Engineer: The target, a bacterial DUF47 family protein, ends in an isoleucine that sits in a loop just beyond a helix. How does our 64-residue minibinder meet it?
The target sequence is: MPLFKSSRVLEAQIDGFLDTVGESGLVYRMGVEAFLAGRDEDFAHAIARIDALESQADKLSKEAETHLYRHSLIPEHRGDVLGLLENTDNIIDTAKASLHQFDVERPRVPVEFHEGFRLLTAASAEALEAVIVCARAFFRDVEATKDNLYKVHHFEREADHLSEALKRAIFAADLDLAHQTQLRYFAHNVEKVSDKAEEVADRLAISVIKRDI
The starting binder is: MDVEKLTFKDFKKYAIELIIEHQKEMKEDPDITSEDFKKKLDEIFEIMRKWREANPDYKKEESQ

Folding the sequences together gives this model.
């Protein structure tokens, strides 16, 4: 049973939106890695790109929302789709905000923490990628959503573990408290991307139940 | 409780409450692995399949 009554425009808007958020995960990861490596031109390009992606995602999600209201032919699922769009948009908002904080504060990250930040960023990006796979499948093959939901939780758990280990290392280091709290703040902001991906996965699970009964 | 005899409305509520409980358990208990959570999801989806098999006439509702 198709989730929507036929609308090629709506499907294209949702696909474009999901592609945009998915790309933001790759850009986010590359941006944090460029910042840690001191590659200022690559970091500036990542900032510009994530700004463009966030603007594009916002436009596509609003167009899809308008289309859903104008063509309310599936009212029992409209709220779930609107919620999915909003929560997924929060992922790119979080990634953009996190990357911009690196640009604003330009924290000195001691080299001993670079691997911890890279691994945490990778786990957060993997959680984002996994949830985009689930969200795309929700509109086409709900069985694929069911099979892959746990992967989002897997990468979120990995991000939690990596974030805790990184924070413990930061507070064990011979740094003053202000520097330690700044670095903790950045570890938290990188981890938050995975938390937002998990929020989408949790709502998707409920939406799957409503659809697949 | 015989879950298969619940009405569509009551079964939907039951299934949603069950997954929310499992999501909460996953967040609160560090010993629960993602593989454990996957098993719980699969169990819920199997219960849903069995309920549909026991209640084939529910498809008369437009909410499908």

Analyst: That residue, I213, is surrounded by side chains from both binder helices, which also lie along the target's helical surface around Y150 and I209. Positions above 64 always belong to the target. Every complex here is a model, and every binding outcome is a prediction drawn from it rather than a measurement.

Engineer: Binder F8, in the first helix, rests against I213. What does F8Y do?

Analyst: It is predicted to be helpful, and this variant becomes the parent sequence. Y8 still lies against I213. Tyrosine keeps the ring and adds a hydroxyl that may suit a partly exposed position, but the contacts do not explain the gain.

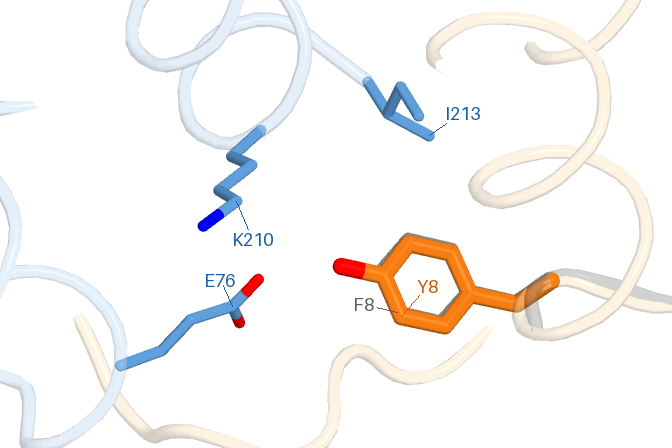
F8Y near target E76, K210 and I213, with the old side chain gray, the new one orange and target residues blue. Dashes in these pictures mark polar contacts in a single prediction; the discussion ignores those that don't recur across predictions.

Engineer: In the second helix, S34 touches target H154. How about S34Q?

Analyst: The variant is far less likely to bind, by the model. Q34 still meets H154, and binder L41 picks up target L149. The longer side chain probably needs more room than this spot offers.

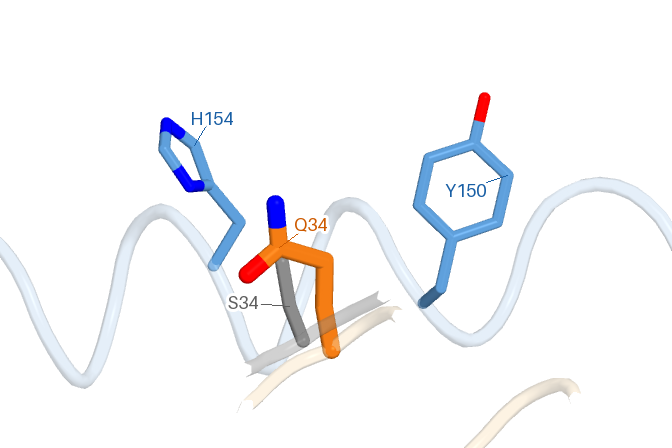
S34Q beside target Y150 and H154.

Engineer: Further along that helix, F45 sits against target K146 and V208. What happens with F45L?

Analyst: It is expected to reduce affinity sharply. L45 keeps K146 and meets D212 but loses V208, and contacts shift elsewhere too. Leucine is hydrophobic, yet it apparently cannot span this gap as the broad ring does.

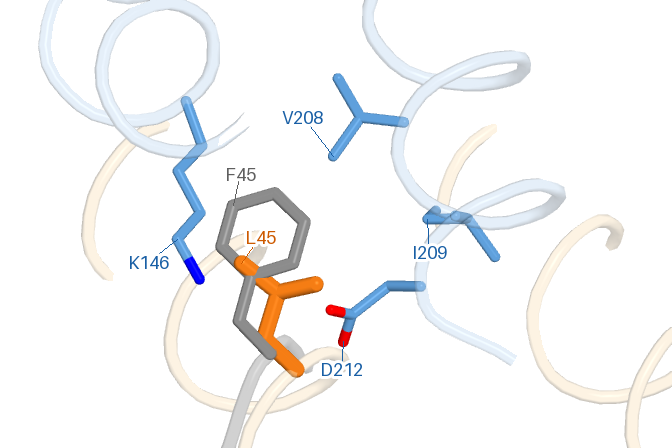
F45L with target K146, V208, I209 and D212.

Engineer: M48, also in the second helix, lies across target I209, D212 and I213. And M48V?

Analyst: That is predicted to be harmless, with no gain, so the parent sequence stays. V48 retains D212 and I213, while binder F45 takes up I209, perhaps compensating for the shorter side chain.

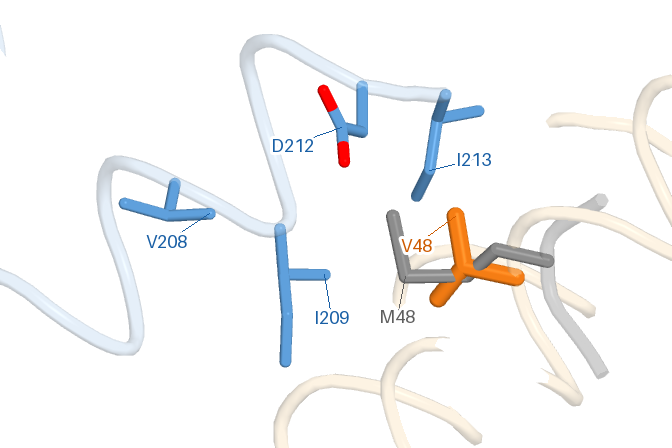
M48V among target V208, I209, D212 and I213.

Engineer: Back at F45, with its ring against K146 and V208, what about F45T?

Analyst: This gives a poorer predicted binder. T45 hydrogen-bonds to K146 but leaves V208. Both replacements here lose V208, suggesting that the ring's reach matters. The hydrogen bond may be why threonine costs less than leucine.

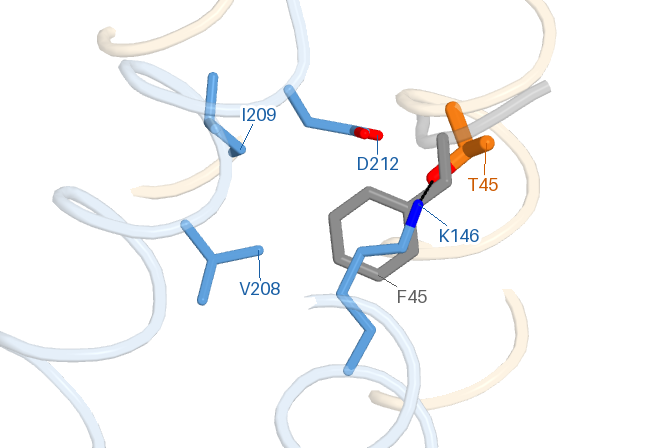
F45T alongside target K146, V208, I209 and D212.

Engineer: I16, in the first helix, contacts target I206 and K210. How does I16S fare?

Analyst: It is predicted to be harmful. S16 only grazes I206 and I209. A small polar residue probably leaves uncovered the greasy surface formed by I206 and the carbon chain of K210.

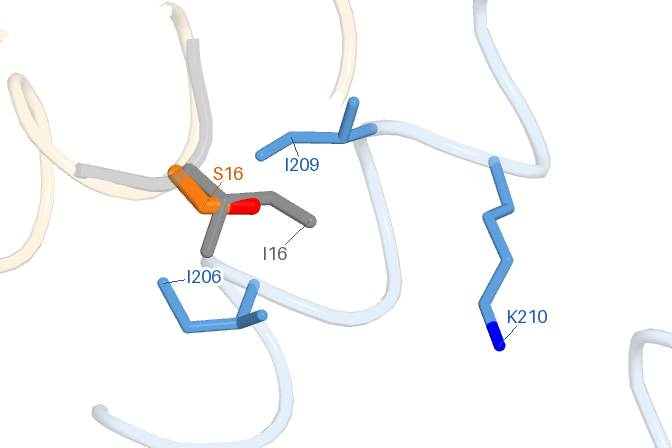
I16S facing target I206, I209 and K210.

Engineer: In the parent sequence, R52 of the second helix forms a salt bridge with target D212, hydrogen-bonds to its backbone and touches I213. What follows from R52S?

Analyst: Affinity is expected to fall. S52 makes no lasting contact with the target. Serine has neither the length nor the positive charge to engage D212, which likely accounts for the loss.

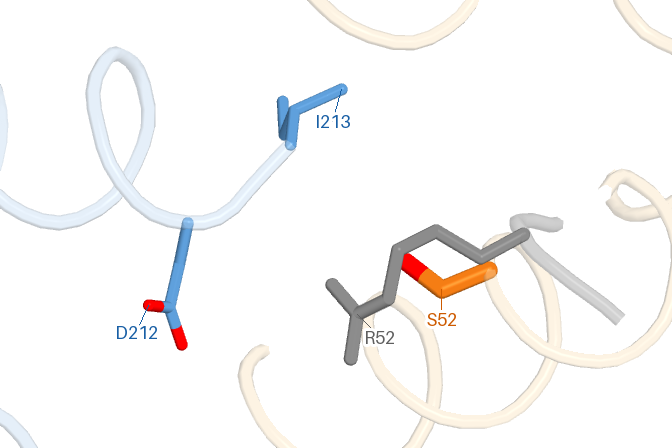
R52S near target D212 and I213.

Engineer: E62, in the binder's tail, has no consistent target contact. Does E62D matter?

Analyst: The replacement is predicted to be harmless but no improvement. D62 just brushes target I74. Shortening an acidic side chain at the fringe seems to leave the interface much as it is.

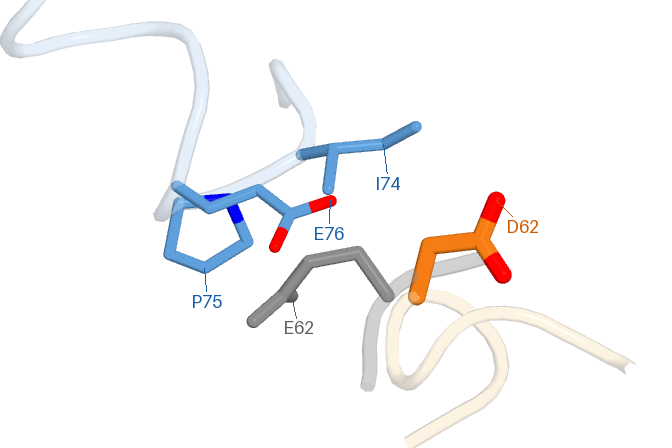
E62D with target I74, P75 and E76.

Engineer: And E62Q, which removes the charge from that same unengaged glutamate?

Analyst: By the model, it is about as likely to bind as the parent sequence. Q62 also finds no stable partner, so charge here appears unimportant. Binder Y58 loses its hydrogen bond to the I213 backbone without evident cost.

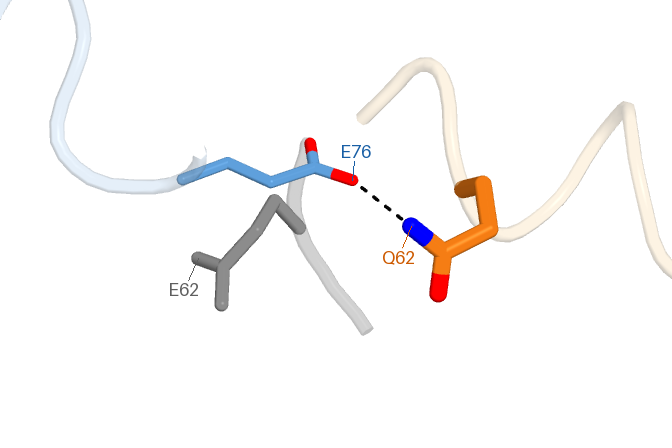
E62Q near target E76, with the old binder overlaid on the new pose.

Engineer: Returning to M48, which covers I209, D212 and I213, what does M48Q give?

Analyst: A poorer predicted binder. Q48 touches I209 and I213 and even hydrogen-bonds to the I209 backbone. Since valine is tolerated, polarity is the likelier problem than length: an amide between isoleucines gives up contact with water, and the new bond may not repay that.

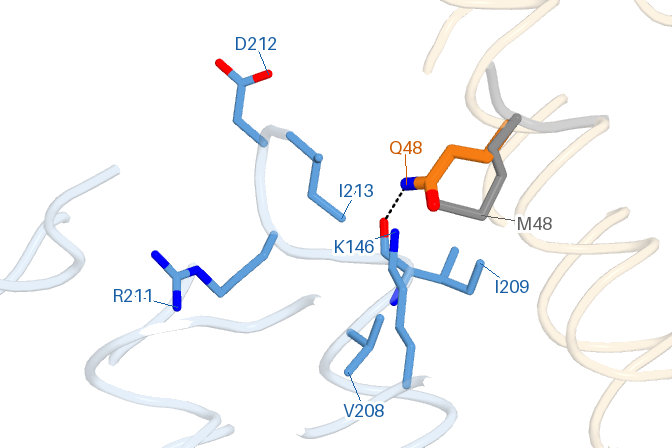
M48Q with target K146, V208, I209, R211, D212 and I213.

Engineer: K38, in the second helix, leans on target Y150. What is the outlook for K38Y?

Analyst: It is predicted to be very harmful. Y38 keeps Y150, adds K146 and hydrogen-bonds to D147, so the contacts alone do not explain this. A rigid ring may fit less well than flexible lysine, or the positive charge may be missed near D147.

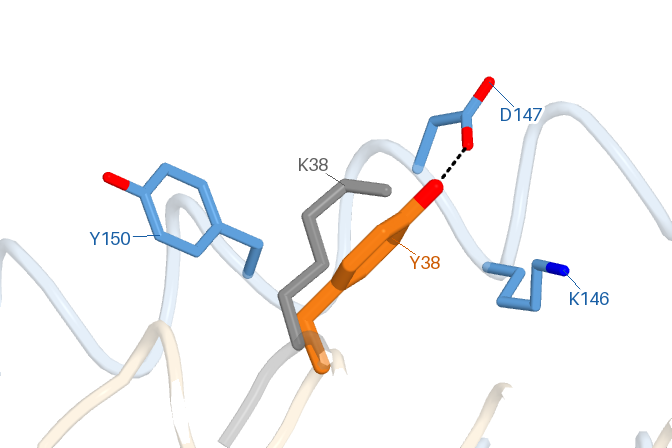
K38Y beside target K146, D147 and Y150.

Engineer: Its neighbor F37 lies against target Y150 and H153. How does F37L compare?

Analyst: Affinity is expected to stay about level, and the parent sequence stands. L37 touches H153 and H154, while binder L41 moves onto L149 and Y150. A nonpolar side chain seems sufficient here, even without a ring.

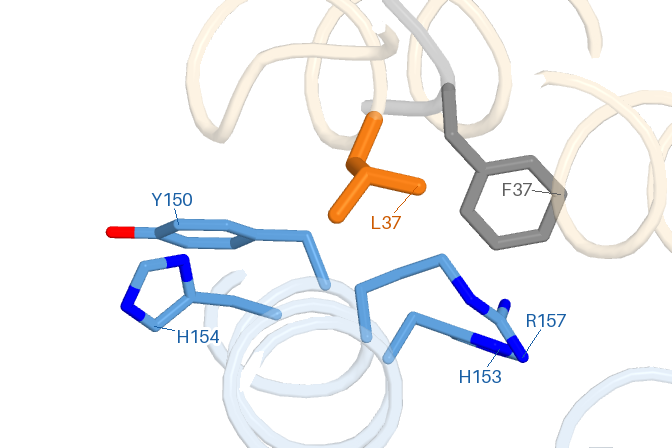
F37L among target Y150, H153, H154 and R157.

Engineer: What if K38, the lysine on Y150, is replaced through K38W?

Analyst: That variant is much less likely to bind, by the model. No reliable binding arrangement emerges, so its contacts cannot be described. Both aromatic replacements add rigid bulk and remove a charge, and either change could be responsible.

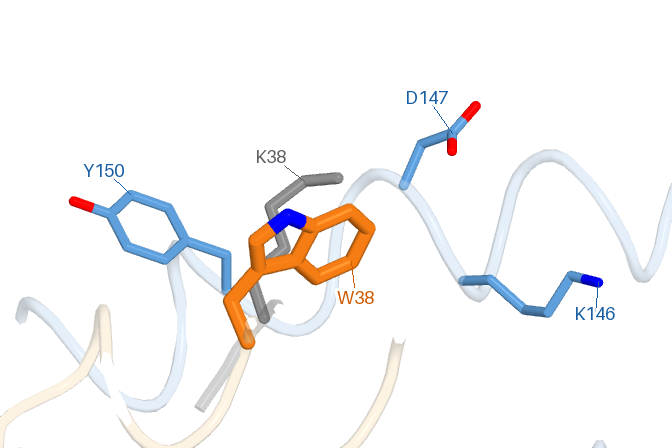
K38W with target K146, D147 and Y150.

Engineer: Take S34 again, resting on H154. What about S34A?

Analyst: It is expected to enhance affinity, and it joins F8Y in the parent sequence. A34 nestles against target Y150, H153 and H154, and binder L41 now reaches K146 and I209, although binder P30 loses a backbone hydrogen bond to R157. Alanine is small and favors helices, so it plausibly lets this helix settle closely where glutamine would crowd it.

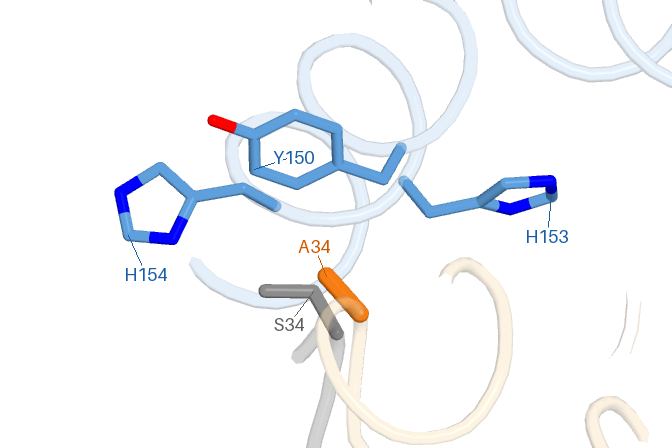
S34A against target Y150, H153 and H154.

Engineer: In this parent sequence, K60 in the tail hydrogen-bonds to the I213 backbone. What comes of K60Y?

Analyst: It is predicted to be harmless, though not helpful enough to keep. Y60 has no persistent target contact, which suggests that the lysine's bond contributes little.

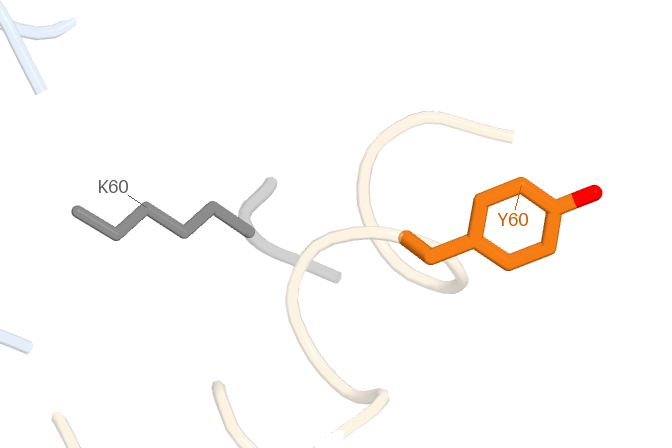
K60Y, with the old binder overlaid on the new pose and no target residue close enough to draw.

Engineer: F37 now touches target L149, Y150 and H153. How does F37Y do?

Analyst: The result is a poorer predicted binder. Y37 retains only H153, binder L41 loses K146 and I209, and binder D42 loses a salt bridge with K146. Given that leucine is tolerated on the earlier parent sequence, the added hydroxyl is probably too long or too polar for this space.

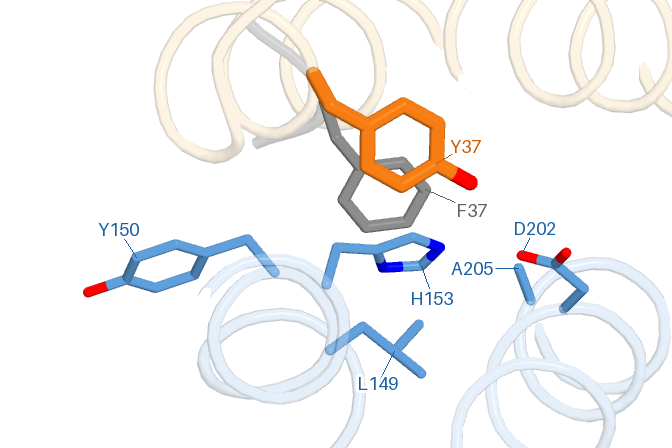
F37Y with target L149, Y150, H153, D202 and A205.

Engineer: R52 still holds D212 through a salt bridge and a backbone hydrogen bond. What about R52K?

Analyst: The variant is about equally likely to bind, by the model, so arginine stays. K52 preserves both interactions. Set beside the serine result, this suggests that the position needs a long, positive side chain, and either basic residue serves.

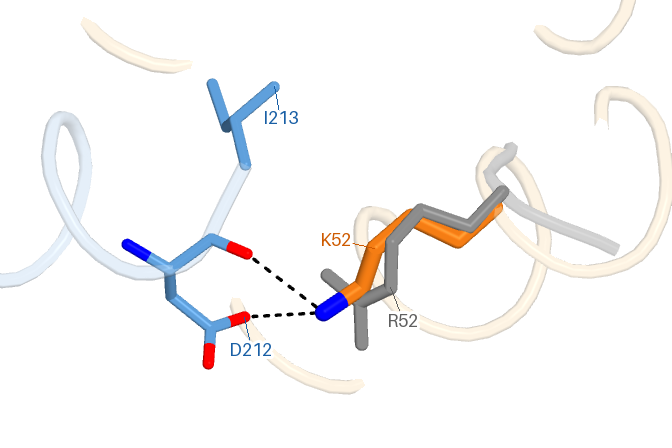
R52K next to target D212 and I213.

Engineer: I20, in the first helix, touches target I206. What does I20T do?

Analyst: Little change in affinity is expected, and the parent sequence is retained. T20 still meets I206. Threonine is branched like isoleucine and keeps a methyl group, which may be all this contact requires.

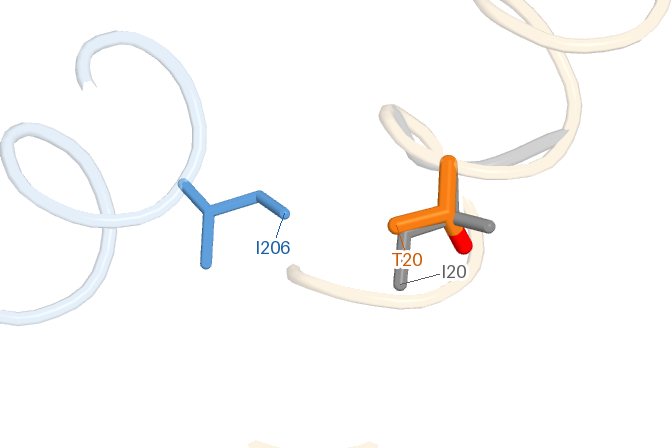
I20T against target I206.

Engineer: Which design comes out best overall?

Analyst: The one carrying F8Y and S34A. It is a far better predicted binder than the starting design, and its interface is modeled with confidence.
Its sequence is: MDVEKLTYKDFKKYAIELIIEHQKEMKEDPDITAEDFKKKLDEIFEIMRKWREANPDYKKEESQ

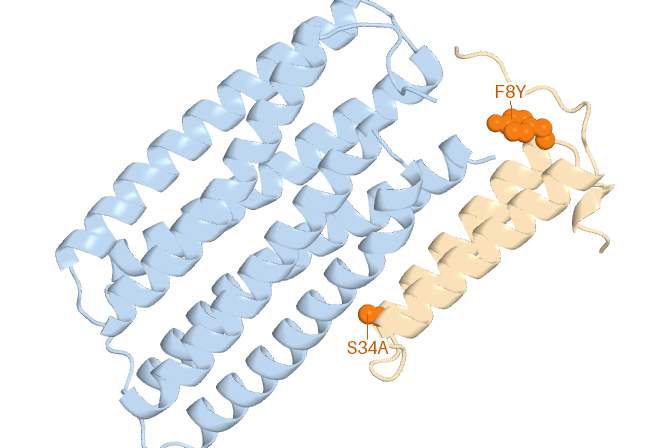
The final complex, with the target pale blue, the binder pale orange and side chains that differ from the start as orange spheres.

Engineer: So what does this target want from a binder?

Analyst: The predictions favor nonpolar cover along the target's final stretch, from I206 to I213. Binder I16 covers I206 and K210, F45 bridges K146 and V208, and position 48 needs a hydrophobic residue, either methionine or valine. Tyrosine is preferred to phenylalanine at position 8, against I213, and arginine or lysine at 52 pairs with D212. Binder Q23 and K27 also engage target D202, though their importance is untested.

Around target Y150, H153 and H154, the predictions favor a close fit: alanine at binder position 34, phenylalanine or leucine at 37, and lysine at 38. Positions 20, 60 and 62 tolerate the replacements tried. What to avoid, by the model, is a long side chain at 34, tyrosine at 37, large rings at 38, losing the ring at 45, polar residues at 16 or 48, and a short, uncharged residue at 52. A new hydrogen bond is no assurance of better predicted binding when it comes at the expense of these features.